User: The target is ribosome-binding factor A from a candidate division Zixibacteria bacterium.

Target sequence: MKSFSRIDRLASQIKRTLSKLIINDPELPEGMIISITDVELTKDLRYGKVFYSVLGDDVMRDKASLYFEHQTKYLRMETASQIRVKFIPELKYLYDNSIERGQRINQLLDQIKHDRQQGTDQYSE

Starting antibody Fv, numbered sequentially along each chain: VH: EVQLVESGGGLVQPGGSLRLSCAASGFTISSSIIHWVRQAPGKGLEWVARINTYVSDTRYADSVKGRFTISADTSKNTAYLQMNSLRAEDTAVYYCARSDFRDYYGYLVLDYWGQGTLVTVSS VL: DIQMTQSPSSLSASVGDRVTITCRASQDIGGSRPNNLAWYQQKPGKAPKLLIYWAEYLQSGVPSRFSGSGSGTDFTLTISSLQPEDFATYYCQQSSSYPFTFGQGTKVEIK

Expert: All structures and effects here come from computer models, and none has been checked by experiment.

User: What happens with tyrosine in place of heavy Asp57, which sits in CDR-H2 near the like-charged target Asp62?

Expert: Predicted affinity is lower, and the mutant has no reliable docked position. Removing a repulsion might be expected to help, so the contacts don't explain this.

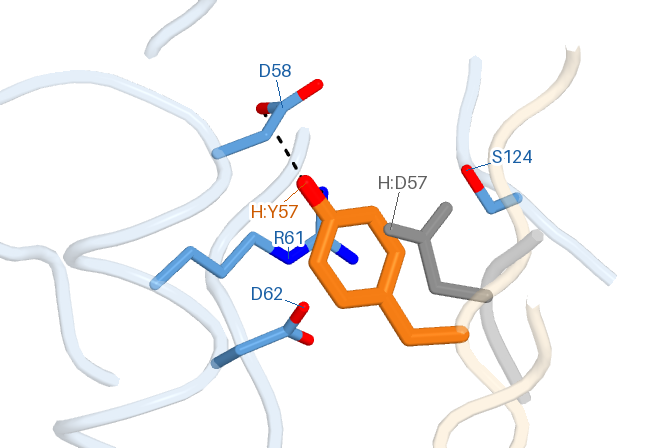
Tyrosine (orange) in place of heavy Asp57 (gray), with target residues in blue, including Asp58, Arg61 and Asp62. In every panel, a dashed line is a polar contact in that particular model; the text goes by what most predictions agree on, which may be fewer bonds.

User: And valine in place of heavy Ile33, a CDR-H1 residue resting against target Asp62 and Leu66?

Expert: The modelled interaction is essentially unchanged. Valine keeps Asp62 but loses Leu66, while heavy Arg50 gains a salt bridge to target Asp58, which may compensate. Isoleucine stays.

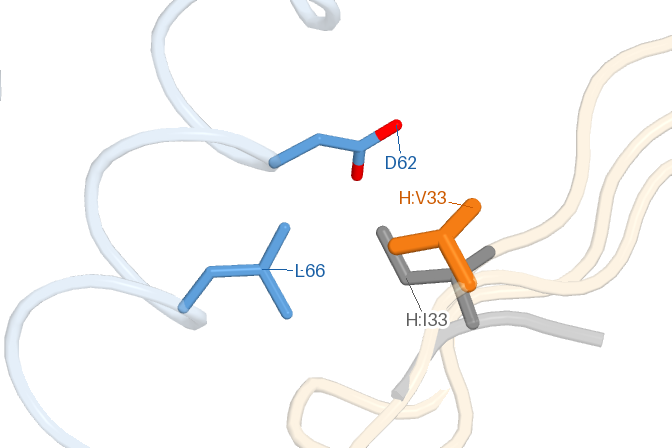
Valine in place of heavy Ile33, with target Asp62 and Leu66.

User: In CDR-H3, heavy Phe101 lies against target Leu66 and His70. What about tyrosine in place of Phe101?

Expert: Predicted affinity holds level, so phenylalanine stays. Tyrosine keeps both contacts, touches target Pro29 and hydrogen-bonds to the backbone of target Glu27. That bond may merely replace one with water.

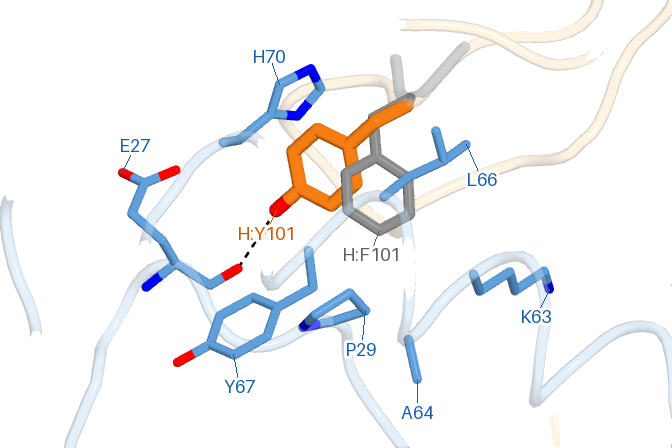
Tyrosine in place of heavy Phe101, with target residues including Glu27, Pro29, Leu66 and His70.

User: Take arginine in place of heavy Ser31, which touches target Glu69, together with leucine in place of heavy Arg50, which forms a salt bridge with target Asp62.

Expert: The modelled interaction gets much weaker, and no trustworthy complex emerges. Losing the salt bridge is a plausible cause, but this mutant cannot separate the two mutations.

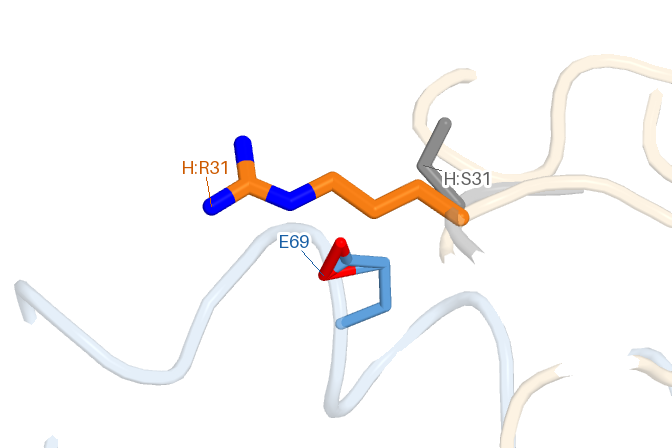
Arginine in place of heavy Ser31, overlaid on the parent's pose, with target Glu69.

User: On the light chain, what about tyrosine in place of Arg33 and glutamate in place of Tyr98? Arg33 grazes target Glu30. Tyr98 lies against target Asp58, Val59 and Asp62, and hydrogen-bonds to Asp62.

Expert: Predicted affinity is far lower, and the binding position is uncertain. Glutamate would trade a well-packed ring for a negative charge beside two aspartates, though the other mutation may contribute too.

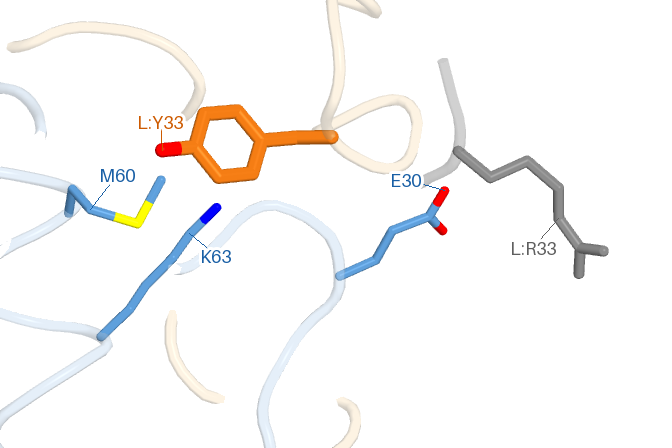
Tyrosine in place of light Arg33, overlaid on the parent's pose, with target Glu30, Met60 and Lys63.

User: Light Ser96, in CDR-L3, only brushes target Asp57 and Val59. How does tyrosine in place of Ser96 fare?

Expert: It makes the modelled interaction much weaker, with no dependable placement. Serine's faint contacts don't account for that; perhaps a rigid ring disturbs the loop carrying light Tyr98.

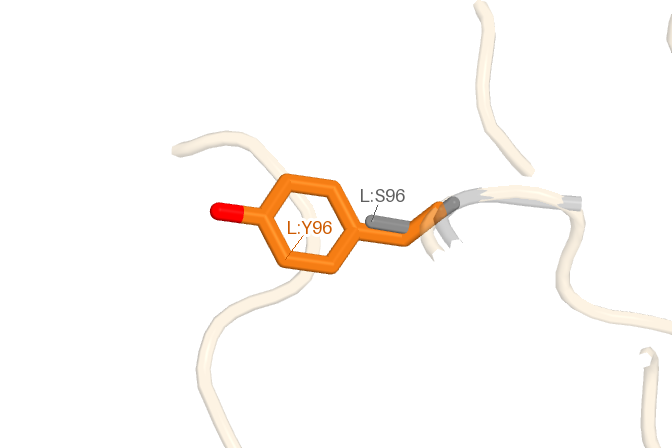
Tyrosine in place of light Ser96, overlaid on the parent's pose.

User: What about lysine in place of heavy Arg50, the CDR-H2 partner of target Asp62?

Expert: Predicted affinity is lower, and the mutant cannot be placed with confidence. Charge alone seems insufficient: arginine's longer reach and flat guanidinium group probably suit this carboxylate better.

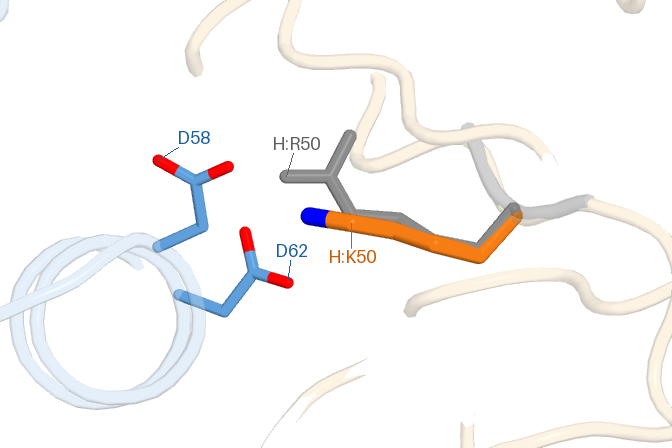
Lysine in place of heavy Arg50, overlaid on the parent's pose, with target Asp58 and Asp62.

User: Heavy Val55, also in CDR-H2, just skims target Tyr52, Ser65 and Tyr93. What does glutamine in place of Val55 do?

Expert: The modelled interaction gets stronger, and this mutant becomes the parent sequence. Glutamine hydrogen-bonds to target Tyr52 and the backbones of Tyr93 and Tyr95, and rests against Leu94 and Tyr95. Heavy Tyr54 trades target Ser65 and Glu69 for Lys92 and the Tyr93 backbone. An amide both donates and accepts hydrogen bonds, which likely lets it engage a strand that valine cannot.

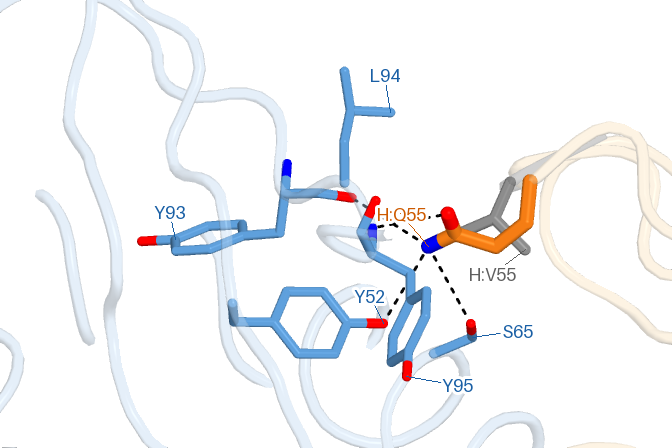
Glutamine in place of heavy Val55, with target Tyr52, Ser65, Tyr93, Leu94 and Tyr95.

User: And leucine in place of heavy Arg50 by itself? The arginine still touches and pairs with target Asp62.

Expert: Predicted affinity is much lower, with no credible docking. Leucine offers the carboxylate neither charge nor hydrogen bonds, so this mutation could suffice to explain the earlier result with arginine in place of heavy Ser31.

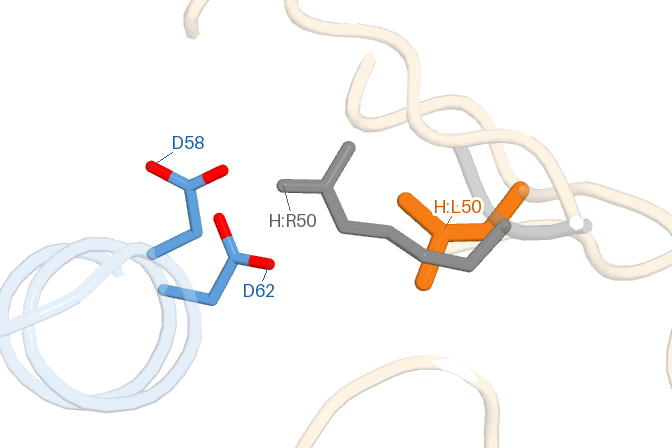
Leucine in place of heavy Arg50, with target Asp58 and Asp62.

User: Heavy Phe101 now rests on target Leu66 and Tyr67. What about methionine in place of Phe101?

Expert: There is no appreciable change in the modelled interaction, and the parent sequence stands. Methionine keeps both contacts and adds target Pro29 and Lys63, while heavy Gln55 and Leu108 lose some packing. A large greasy side chain seems sufficient, aromatic or not.

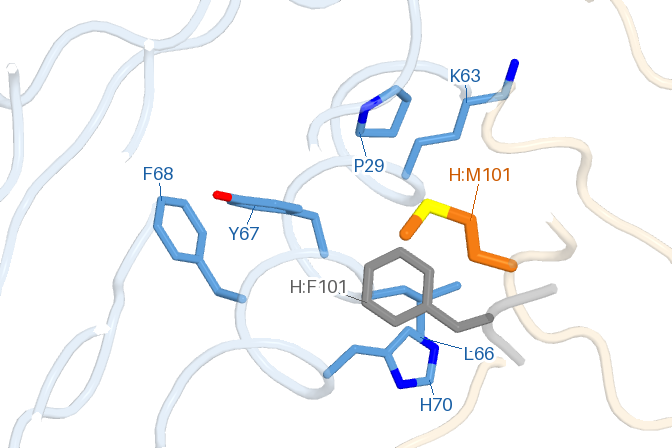
Methionine in place of heavy Phe101, with target residues including Pro29, Lys63, Leu66 and Tyr67.

User: In CDR-L1, consider asparagine in place of light Arg33, which grazes target Glu30, plus tryptophan in place of light Asn36, which hydrogen-bonds to target Lys63.

Expert: The modelled interaction gets weaker. Asn33 still grazes Glu30, and tryptophan leans on Lys63 without the hydrogen bond. Heavy Arg59 also ends up near target Arg61. The lost bond or that repulsion may be responsible, but neither mutation is isolated.

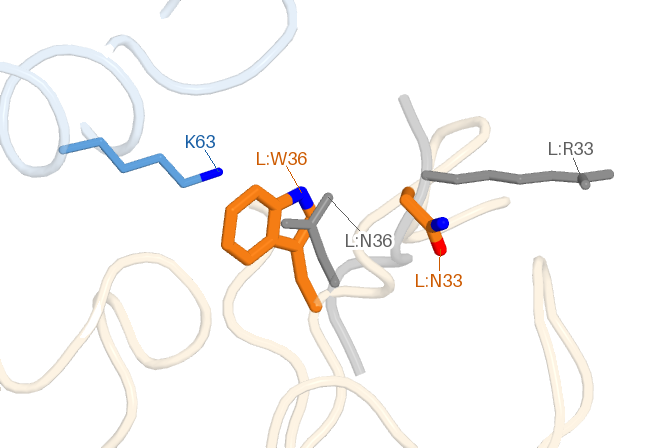
Tryptophan in place of light Asn36 and asparagine in place of light Arg33, with target Lys63.

User: What about lysine in place of heavy Arg59, which pairs with target Asp58, and isoleucine in place of heavy Val109, which has no lasting target contact?

Expert: Predicted affinity is higher, and both mutations enter the parent sequence. Lysine keeps the salt bridge and adds packing against Asp58. Ile109 makes no steady contact either, but neighbouring heavy Leu108 trades target Leu66 for Val59. A snugger ion pair or a reshaped CDR-H3 could explain it; the credit cannot be divided.

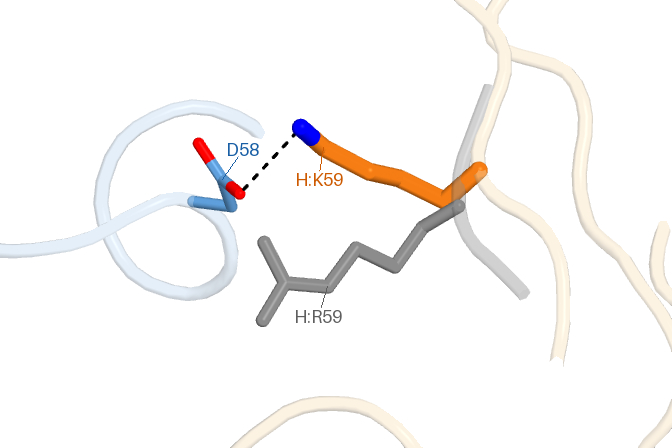
Lysine in place of heavy Arg59, with target Asp58.

User: What does aspartate in place of light Ser96 do, given the serine's faint contact with target Asp57 and Val59?

Expert: Predicted affinity stays about the same, and serine is retained. Aspartate only brushes the same residues, probably too loosely for its charge to matter.

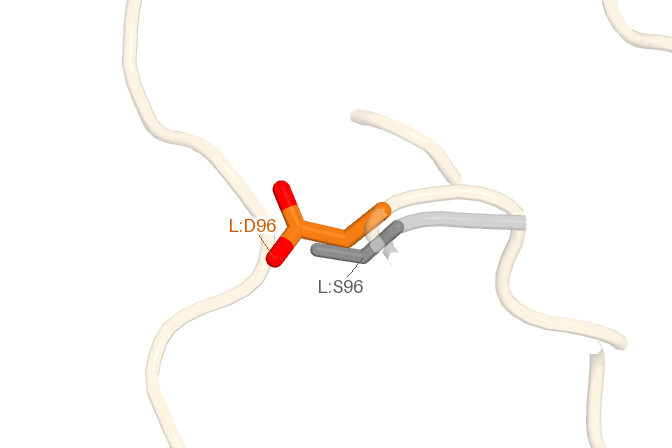
Aspartate in place of light Ser96.

User: And arginine in place of light Ser96, beside those same residues?

Expert: The modelled interaction is again about level, so serine remains. Arginine forms a salt bridge with target Asp57, perhaps too exposed to water to add much. Since arginine is tolerated, tyrosine's problem is more likely shape than size alone.

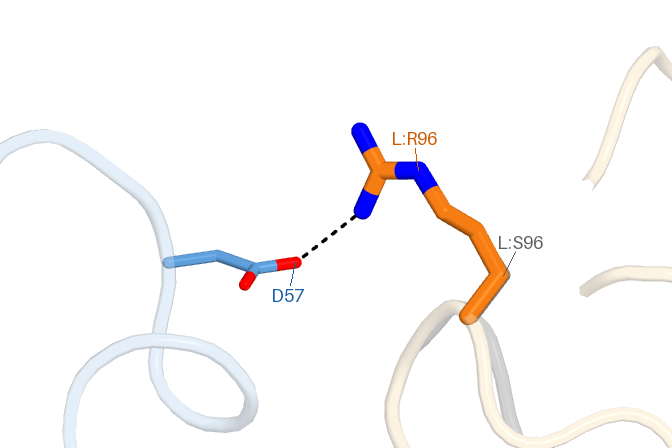
Arginine in place of light Ser96, with target Asp57.

User: Heavy Tyr54 now touches target Glu69, Lys92 and Tyr93, and hydrogen-bonds to the Tyr93 backbone. What about proline in place of Tyr54?

Expert: Predicted affinity is higher, making this the parent sequence. Proline gives up Tyr93 but keeps Glu69, and its backbone hydrogen-bonds to target Lys92. Heavy Ser31 gains a hydrogen bond to Glu69. Proline may stiffen CDR-H2 in a shape that fits the target.

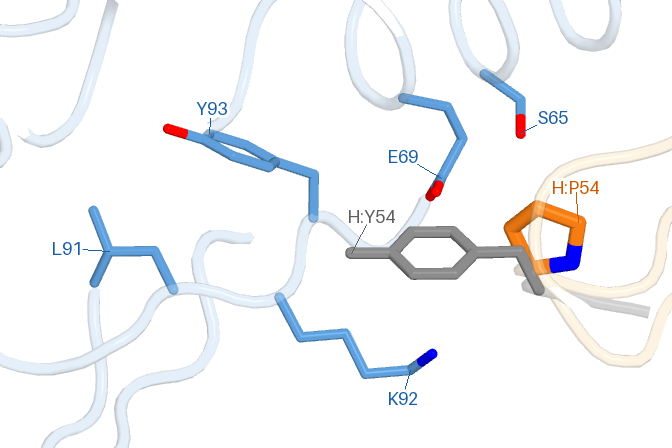
Proline in place of heavy Tyr54, with target residues including Glu69, Lys92 and Tyr93.

User: What about asparagine in place of heavy Ser31, which touches and hydrogen-bonds to target Glu69, with valine in place of heavy Ser99, which has no steady target contact?

Expert: Together they leave the modelled interaction much as it is, and neither is kept. Asparagine touches Glu69 without the bond, and valine grazes target Leu66. Heavy Phe101 trades Leu66 and Tyr67 for Glu69, while heavy Tyr104 hydrogen-bonds to target Glu27. Gains and losses may cancel.

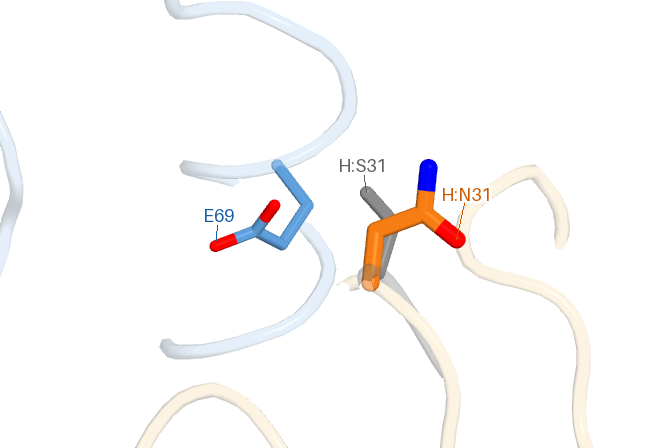
Asparagine in place of heavy Ser31, with target Glu69.

User: Which design is best overall?

Expert: The one with heavy Pro54, Gln55, Lys59 and Ile109. Its predicted affinity is far higher than the starting antibody's, and its interface is modelled with confidence.

Final sequence: VH: EVQLVESGGGLVQPGGSLRLSCAASGFTISSSIIHWVRQAPGKGLEWVARINTPQSDTKYADSVKGRFTISADTSKNTAYLQMNSLRAEDTAVYYCARSDFRDYYGYLILDYWGQGTLVTVSS VL: DIQMTQSPSSLSASVGDRVTITCRASQDIGGSRPNNLAWYQQKPGKAPKLLIYWAEYLQSGVPSRFSGSGSGTDFTLTISSLQPEDFATYYCQQSSSYPFTFGQGTKVEIK

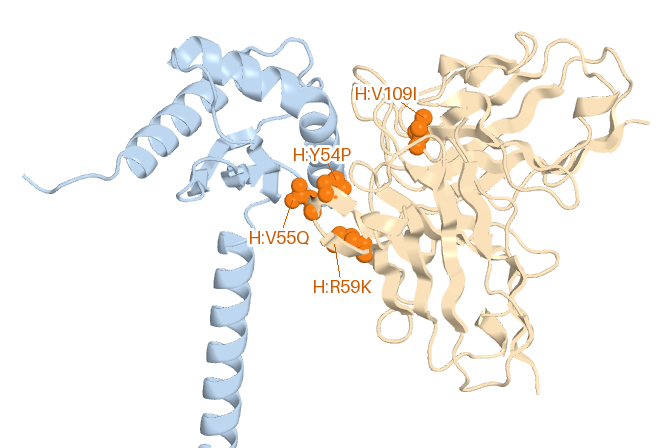
The final complex, with the target pale blue, the binder pale orange and the changed side chains as orange spheres.

User: What does this target want from a binder?

Expert: The predictions favor a polar grip on the target helix bearing Asp58 and Asp62. Arginine at heavy 50 pairs with Asp62, supported by hydrogen bonds from heavy Asn52 and light Tyr98, while a positive side chain at heavy 59 meets Asp58.

Along that helix, they favor hydrophobic cover: isoleucine or valine at heavy 33, heavy Leu108 against target Val59 and Lys63, and phenylalanine, tyrosine or methionine at heavy 101 over target Leu66. At the neighbouring strand, they favor proline at heavy 54 and glutamine at heavy 55, whose amide reaches the backbone of target Tyr93 and Tyr95.

They disfavor lysine or leucine at heavy 50 and tyrosine at heavy 57 or light 96. Glutamate at light 98 and tryptophan at light 36 are also suspect, though each appears only alongside another mutation. Extra polar contacts from light 96 or heavy 101 bring no clear predicted gain.